# A helical minibinder against a DUF6388 family protein, variant by variant

The target is a DUF6388 family protein from Enterobacteriaceae; the sequence used may be one domain of it.

Target sequence: MTIDDCFKTARELFVKNNAQLMNRIQHEAIMHAQNVGLSEEQFCELETNKHFAQYLTKHSDDPTVSVIRLMAPDNTTRKELLLGYYRTVSQHLGISVESYFAMNSISISDL

The starting binder is a 68-residue minibinder.

Starting design: ELLFLLLFFEENDDFKEFYEKFKEKFQKAVEEAEDPEEKIRRFKAVQRFINEFFFIKFMIKEEKKEKN

Here is the predicted structure of the unmutated complex.
């Protein structure tokens, strides 16, 4: 399971579990998409992604951490995905992963 | 705020080049800060930018798959 798989599965479940929201978004698209220069499909995609992003940030400030914690099937997979992500982010920042953990109050035992 | 980033990057084929230039500019700003508290604040901003970059990268990838 990859981080991309986590995002895909989480978005599918969000759509499935929020049928009333999806119906409202479709209605809003019919009413408003042309007014903002979008197709109804484009309007629905953007609105769905906006609500999904808001949902993910309720779980943590980092939506990638959120999808991993939501979708990883077991502790081993979750730890592997989180460590891989944190190492990648640390590399982009130019610091050690240990420094990244310290700066963000991340405990290895809590992964 | 993520909505505005998504709209902007959806239309920009040079997303990776934009990211690298922006990251470099932020990292330079961190180095230039003399006040320790300001340096930490700027570093946290770079971290948040990188975290948002990975989310946006995924969302752009999903939109391309759905168009095909």
């Amino acid at each position: 399971m990859t981080i991309d798989d986590c995002f895909k599965t989480a978005r599918e479940l969000f759509v499935k579990n929020n049928a009333q929201l999806m119906n409202r978004i479709q209605h809003e698209a019919i009413m408003h998409a042309q007014n903002v220069g979008l197709s109804e499909e484009q309007f629905c995609e953007l609105e769905t992604n906006k609500h999904f992003a808001q949902y993910l940030t309720k779980h943590s400030d980092d939506p990638t951490v959120s999808v991993i914690r939501l979708m990883a099937p077991d502790n081993t997979t979750r730890k592997e995905l989180l460590l891989g992500y944190y190492r990648t982010v640390s590399q982009h920042l130019g610091i050690s992963v240990e420094s990244y953990f310290a700066m963000n109050s991340i405990s290895i035992s809590d992964l | 705020e993520l909505l505005f980033l998504l709209l902007f990057f959806e239309e920009n084929d040079d997303f990776k080049e934009f990211y690298e230039k922006f990251k470099e500019k932020f990292q330079k700003a961190v180095e230039e800060a003399e006040d320790p508290e300001e340096k930490i604040r700027r570093f946290k901003a770079v971290q948040r930018f990188i975290n948002e970059f990975f989310f946006i990268k995924f969302m752009i990838k999903e939109e391309k798959k759905e168009k095909n």

Both the structures and the binding outcomes here are computed estimates of interface quality, with no experiment behind them.

The starting binder sits on the target mostly through its second helix. At one end, binder F43, V46, Q47 and I50 meet target L93, with I95, Y100 and M103 close by. In the middle, binder F54 lies against target Y85, T88 and H92, while binder F55 fills a greasy pocket formed by target F7, A53, L56 and P63. At the far end the contacts turn charged: binder K61 pairs with target D4, and binder E66 with target R11. The first helix adds Y19 and Q27, both near target H92. Each variant below is made from the template, meaning the best design so far.

1. I am working through a panel of designs and would value your view: do the substitutions F43V and Q47N, both on helix 2, make the binder stick better to the target?

Prediction: No, binding becomes far worse, and the template stays. In the template, F43 lies against target L93, I95 and M103, while Q47 touches L93 and Y100 and hydrogen-bonds to N104. The variant has no reliably modelled pose, so its new contacts can't be read. Both side chains shrink, which probably leaves this patch underfilled, but the two effects can't be separated.

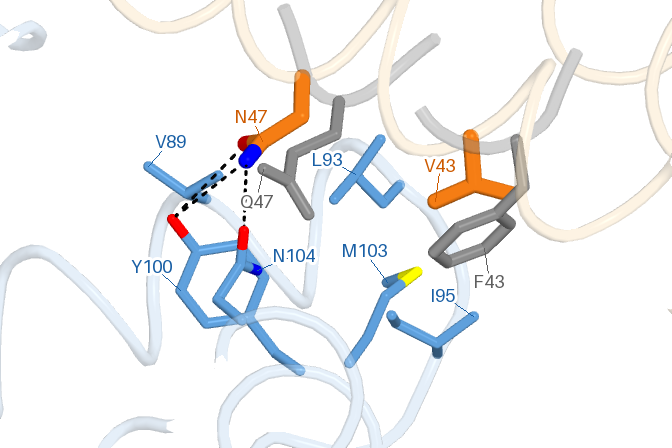
Close-up of F43V and Q47N, old side chains gray and new ones orange, with target residues V89, L93, I95, Y100, M103 and N104 in blue. Dashes in these pictures mark polar contacts in a single prediction; the text follows the consensus of the predictions, so the two can differ.

2. Does E66→R, near the end of helix 2, make this a weaker binder of the target?

Prediction: Not weaker; stronger, and R66 joins the template. E66 pairs with target R11 but sits near target E45, a like charge. R66 reverses this, forming a salt bridge with E45 and lying near R11. One attraction replaces another, so the contacts alone don't explain the predicted gain.

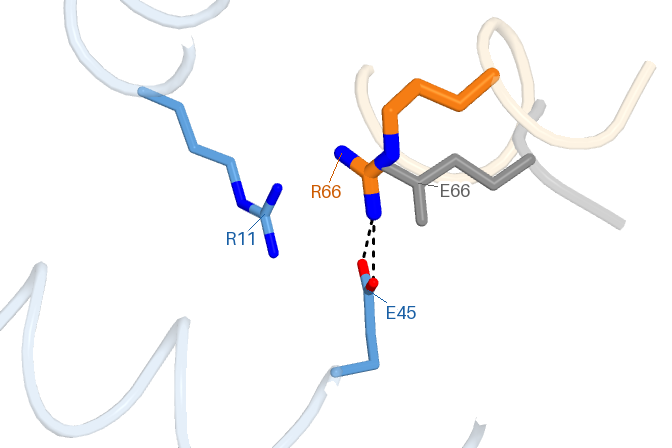
Close-up of E66R with target residues R11 and E45.

3. What is the expected affinity change for the variant with F58→Y and M59→K, neighbors on helix 2?

Prediction: A large decrease, so the template stays. F58 lies against target I3, F7 and T64, and M59 against F7, N49 and F52. The variant's pose is too uncertain to show what replaces them. Adding a hydroxyl and a positive charge beside greasy F7 plausibly hurts, though neither substitution can be blamed alone.

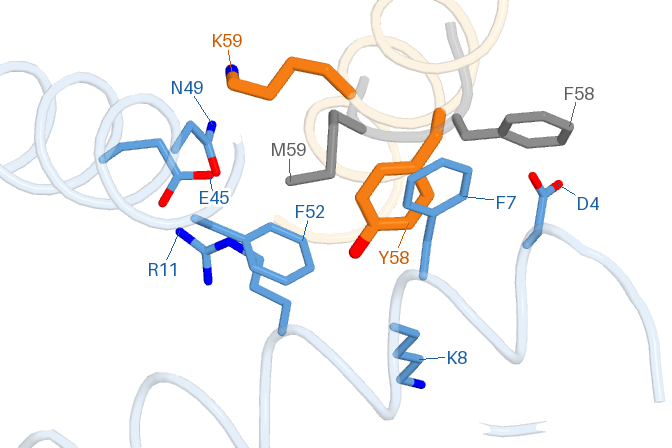
Close-up of F58Y and M59K with target residues D4, F7, K8, R11, E45, N49 and F52.

4. Will the target be bound less tightly after R66→K on helix 2?

Prediction: Yes, far less tightly, and R66 is kept. This is a lone substitution that preserves the charge: K66 still forms the salt bridge with target E45 and still sits near R11. Small shifts appear around binder F58 and M59, but the listed contacts don't account for so large a predicted drop.

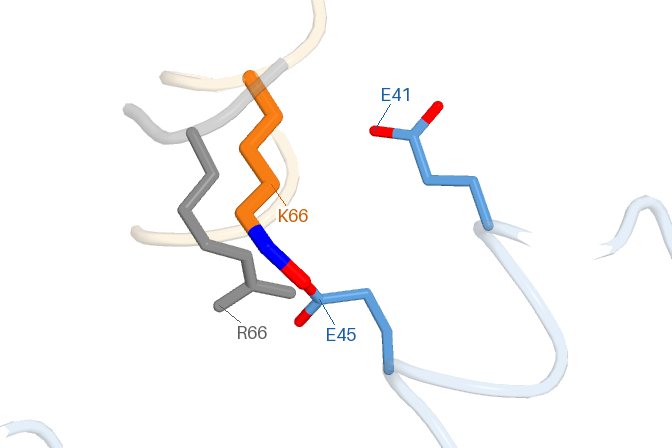
Close-up of R66K, the old binder laid onto the new pose, with target residues E41 and E45.

5. Would I50→E together with K61→R, both on helix 2, strengthen how the binder grips the target?

Prediction: No, it weakens the grip, and the template stays. I50 rests against target H92 and L93; E50 keeps those contacts and adds a hydrogen bond to H92. R61 keeps the salt bridge with target D4. Nearby, binder Y19 and F54 lose their contact with H92. A likely reason is that a charged side chain suits greasy L93 poorly, though the pair was tested together.

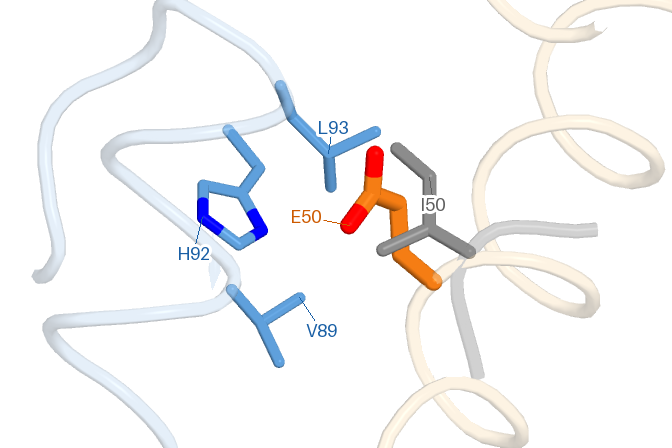
Close-up of I50E with target residues V89, H92 and L93.

6. Explain what L5→Y in the loop, with F43→Y, F58→H and R66→Q on helix 2, does to the binding of the binder.

Prediction: It impairs binding severely, and the template stays. Position 5 has no steady contact before or after. Y43 loses target L93, H58 swaps T64 for a hydrogen bond to D4, and Q66 gives up the salt bridge with E45. Losing that charge pairing may contribute, but four changes at once leave the cause open.

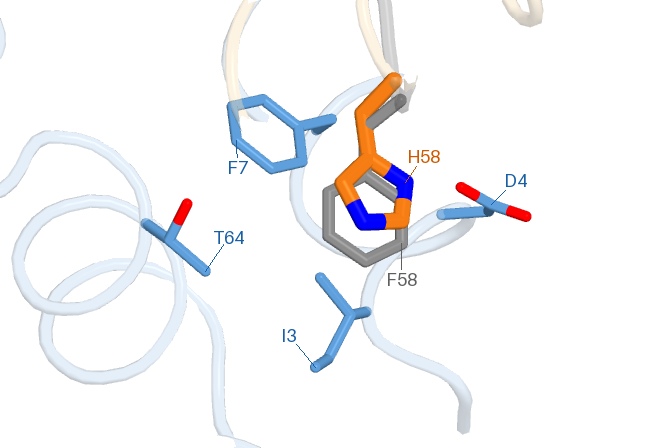
Close-up of F58H with target residues I3, D4, F7 and T64.

7. Does K23→H, on helix 1, make the binder stick better to the target?

Prediction: No, it makes binding far worse, and K23 stays. In the template K23 makes only slight contact with target H92. H23 hydrogen-bonds to the backbone of H92, and binder Q27 gains a similar bond to the backbone of L93. On paper that looks like an improvement, so the contacts don't explain the predicted loss.

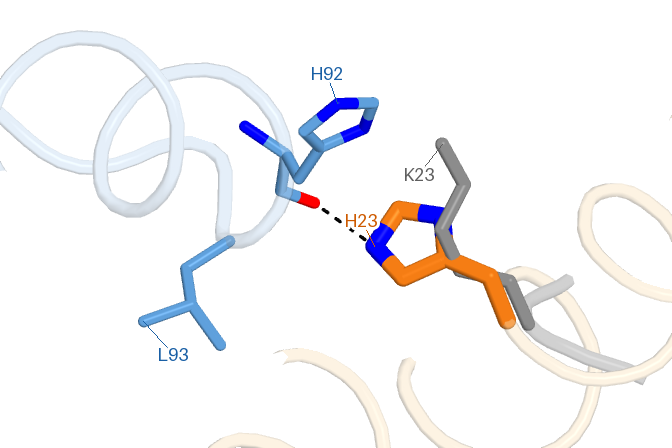
Close-up of K23H with target residues H92 and L93.

8. Does F58→A, on helix 2, make this a weaker binder of the target?

Prediction: Not weaker; stronger, and A58 joins the template. F58 reaches target I3, F7 and T64, whereas A58 keeps only F7. Meanwhile binder F55 gains target F52 but loses L56, and binder E62 gains R11. The smaller side chain may give its neighbors room to settle, an inference that would explain how losing contacts can help.

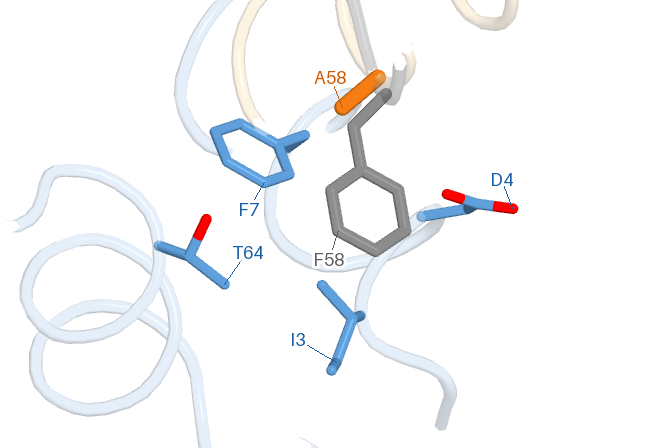
Close-up of F58A with target residues I3, D4, F7 and T64.

9. What is the expected affinity change for the F8→M variant, in the N-terminal loop?

Prediction: None to speak of, so the template stays. Neither F8 nor M8 holds a steady contact with the target. Swapping one greasy side chain for another where little is touched would be expected to matter little.

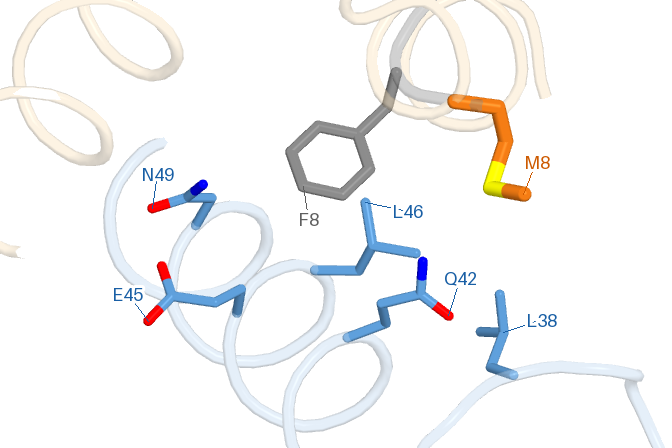
Close-up of F8M with target residues L38, Q42, E45, L46 and N49.

10. Will the target be bound less tightly after L5→M in the loop, with F43→Y, F55→N and E62→F on helix 2?

Prediction: Yes, far less tightly, and the template stays. F55 sits among target F7, F52, A53 and P63; F43 meets L93, I95 and M103; E62 forms a salt bridge with R11. No dependable pose emerges for the variant. Polar N55 is a plausible culprit in so greasy a pocket, but the other changes could share the blame.

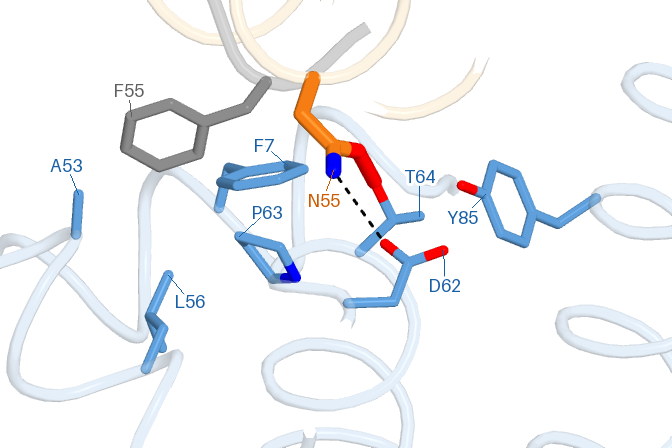
Close-up of F55N with target residues F7, A53, L56, D62, P63, T64 and Y85.

11. Would N12→L on helix 1, with I50→V on helix 2, strengthen how the binder grips the target?

Prediction: Yes, it strengthens binding, and both join the template. Position 12 has no steady target contact in either design. V50 keeps target L93 but loses H92, and binder Q27 loses its hydrogen bond to the backbone of H92, while binder F55 regains L56. These mixed changes don't clearly explain the predicted gain, and the pair can't be split.

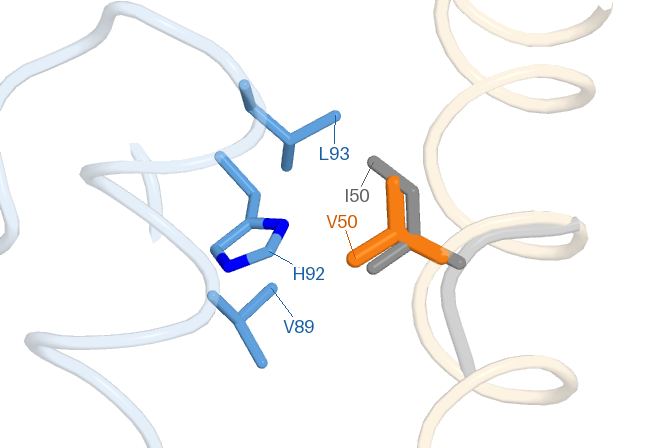
Close-up of I50V with target residues V89, H92 and L93.

12. Explain what V50→R, F55→L, M59→R and K61→D, all on helix 2, do to the binding of the binder.

Prediction: They impair it severely, and the template stays. V50 touches target L93, F55 fills its pocket, M59 meets F7, N49 and F52, and K61 pairs with D4. The variant has no trustworthy pose. D61 would place a negative charge where D4 is already negative, a probable source of repulsion, though not one that can be isolated.

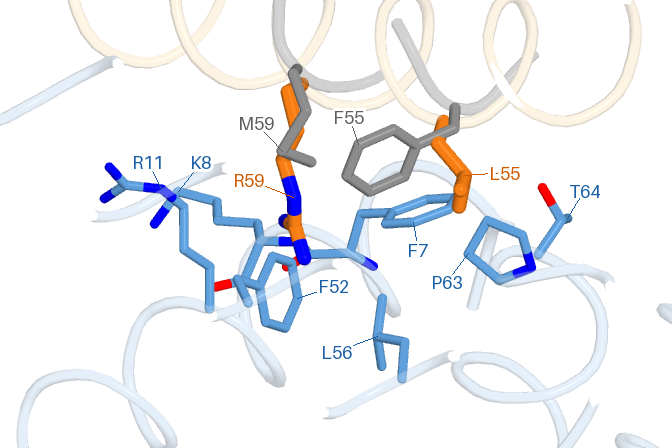
Close-up of F55L and M59R, the variant laid onto the earlier design's pose, with target residues F7, K8, R11, F52, L56, P63 and T64.

13. Do L7→F in the loop, Y19→F on helix 1, and Q47→Y and R66→V on helix 2 make the binder stick better to the target?

Prediction: No, they make binding far worse, and the template stays. There are gains: F7 on the binder reaches target L38 and L46, and Y47 adds contact with N104 while keeping its hydrogen bond there. But F19 loses the hydrogen bond to H92, and V66 loses the salt bridge with E45. Those lost polar links may outweigh the added bulk, though the four changes came together.

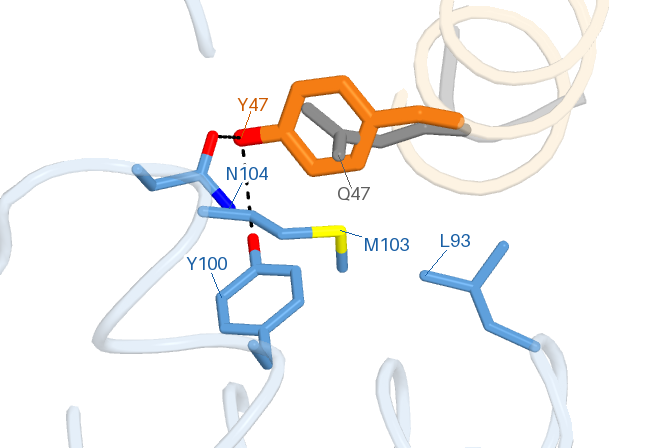
Close-up of Q47Y with target residues L93, Y100, M103 and N104.

14. Does N51→Q, on helix 2, make this a weaker binder of the target?

Prediction: Not weaker, just equivalent, so the template stays. N51 hydrogen-bonds to target D62 and Y85. Q51 still touches D62 but hydrogen-bonds to Y100 instead. Both side chains carry the same amide group, so one set of polar contacts probably compensates for the other.

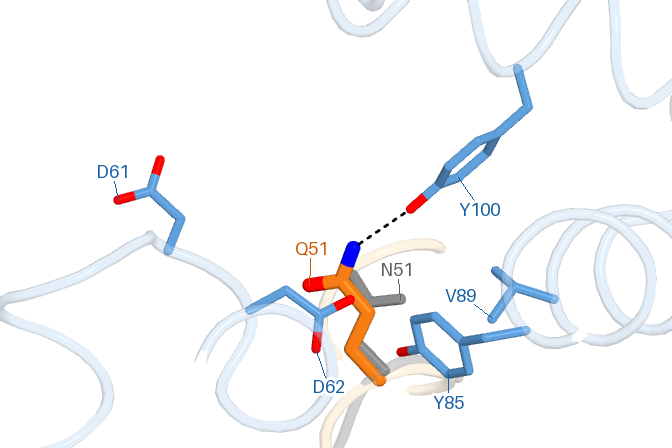
Close-up of N51Q with target residues D61, D62, Y85, V89 and Y100.

15. What is the expected affinity change for the variant with L3→Y in the loop, Q27→F on helix 1, and M59→Q and E63→Y on helix 2?

Prediction: An increase, and all four join the template. Position 3 has no steady contact either way. F27 settles against target L93, which Q27 only grazed. Q59 keeps N49 and F52 and gains a hydrogen bond to R11. Y63 lies against E41 and E45, where E63 had put a like charge near E45. Removing that repulsion probably helps, but the shares can't be divided.

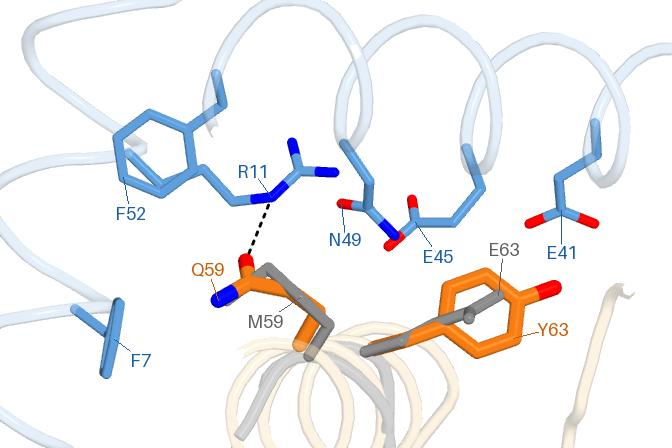
Close-up of M59Q and E63Y with target residues F7, R11, E41, E45, N49 and F52.

16. Will the target be bound less tightly after E10→Y in the loop, with F43→A, N51→R and F54→Q on helix 2?

Prediction: Yes, far less tightly, and the template stays. E10 contributes little, but F43 covers target L93, I95 and M103, N51 hydrogen-bonds to D62, Y85 and Y100, and F54 touches Y85, T88, V89 and H92. The variant's pose can't be trusted. Losing two aromatic side chains at once is a likely reason, not a proven one.

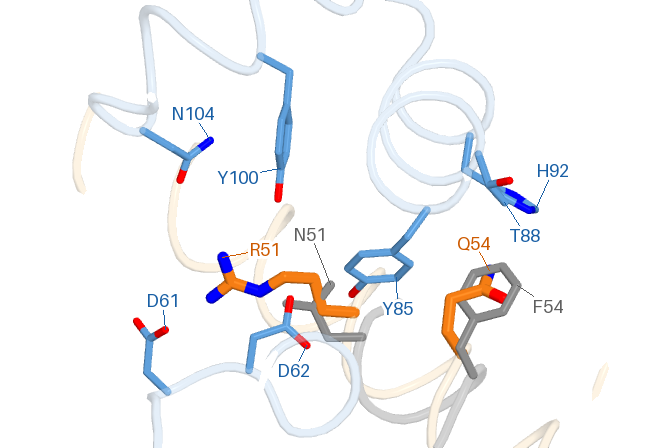
Close-up of N51R and F54Q with target residues D61, D62, Y85, T88, H92, Y100 and N104.

17. Would K23→Y on helix 1, with N51→W, F55→M and Y63→H on helix 2, strengthen how the binder grips the target?

Prediction: No, it weakens the grip greatly, and the template stays. K23 now hydrogen-bonds to the backbone of target H92, N51 holds its polar contacts, F55 fills its pocket, and Y63 covers E41 and E45. Again the modelled pose is unreliable. Bulky W51 may fit poorly where a small amide sat, but any of the four could matter.

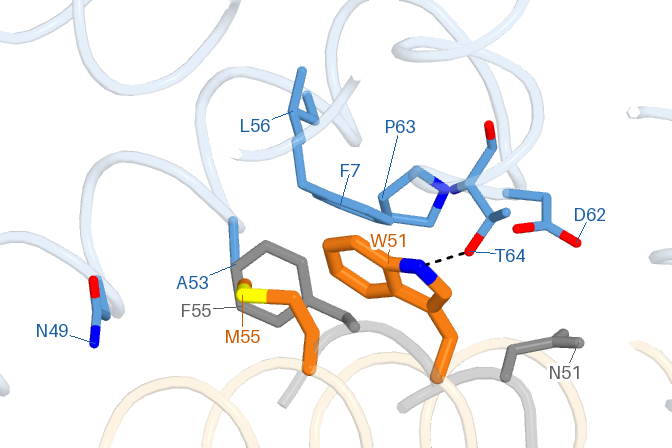
Close-up of F55M and N51W with target residues F7, N49, A53, L56, D62, P63 and T64.

18. Explain what E62→D, on helix 2, does to the binding of the binder.

Prediction: It leaves binding essentially unchanged, so the template stays. E62 lies against target K8, with target E12, a like charge, nearby. D62 keeps K8. The negative charge is the same and only the length differs, which fits the flat result.

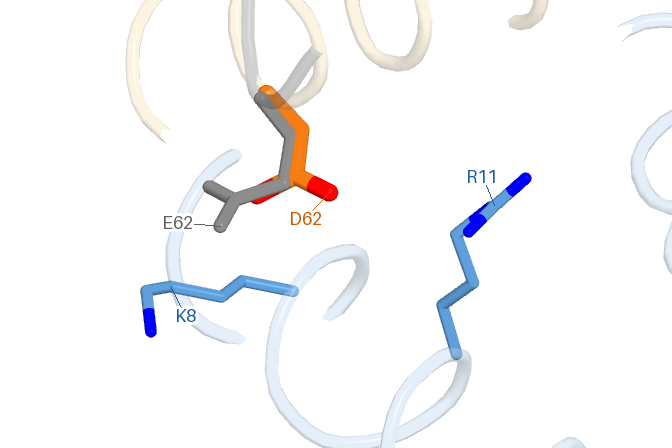
Close-up of E62D with target residues K8 and R11.

19. Do K44→Y and F54→Y, both on helix 2, make the binder stick better to the target?

Prediction: No, they make binding far worse, and the template stays. Y44 keeps K44's contact with target M103 and its hydrogen bond to that residue's backbone. Y54, however, keeps only Y85, losing T88, V89 and H92, and binder Y19 loses its contact with H92. The added hydroxyl may sit badly in a greasy spot, though K44Y can't be cleared.

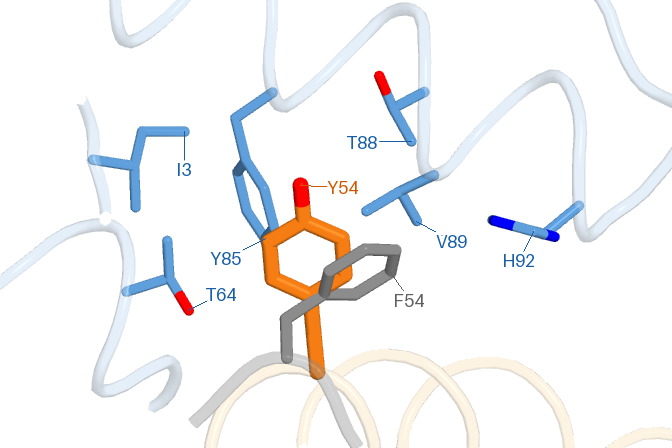
Close-up of F54Y with target residues I3, T64, Y85, T88, V89 and H92.

The best design overall is the template reached with L3Y, Q27F, M59Q and E63Y, which also carries N12L, I50V, F58A and E66R. It is predicted to bind far better than the starting design.

Final design: ELYFLLLFFEELDDFKEFYEKFKEKFFKAVEEAEDPEEKIRRFKAVQRFVNEFFFIKAQIKEYKKRKN

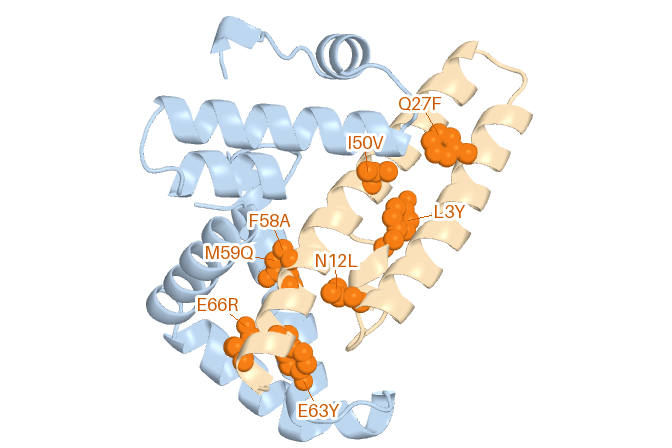
The whole final complex, target pale blue and binder pale orange, with the side chains that differ from the start shown as orange spheres.

What does this target want from a binder? The predictions favor a greasy, largely aromatic face on helix 2. F43 belongs against target L93, I95 and M103, F54 against Y85, T88, V89 and H92, and F55 in the pocket around F7, F52, A53, L56 and P63. Every variant that altered one of these three fared far worse, though always alongside other changes. Position 50 favors a modest greasy side chain such as valine; glutamate and arginine there both came in losing combinations. Bulk isn't always welcome: at position 58, alanine beat phenylalanine in a clean test.

Around this core, the predictions favor matched polar partners. R66 opposite target E45 is the clearest case, since even lysine did far worse on its own. K23 is best left alone near H92, since histidine did far worse there. K61 suits D4, Q47 suits N104, and an amide at position 51, either N or Q, serves D62 and its neighbors. Position 62 tolerates either acid. F27 against L93, Q59 near R11 and Y63 beside E41 and E45 look favorable, but they arrived together, so their separate worth is unknown. The main things to avoid are charge in the greasy patches, like charges face to face, and trust in contact lists alone, since K23H and R66K both looked sound on paper.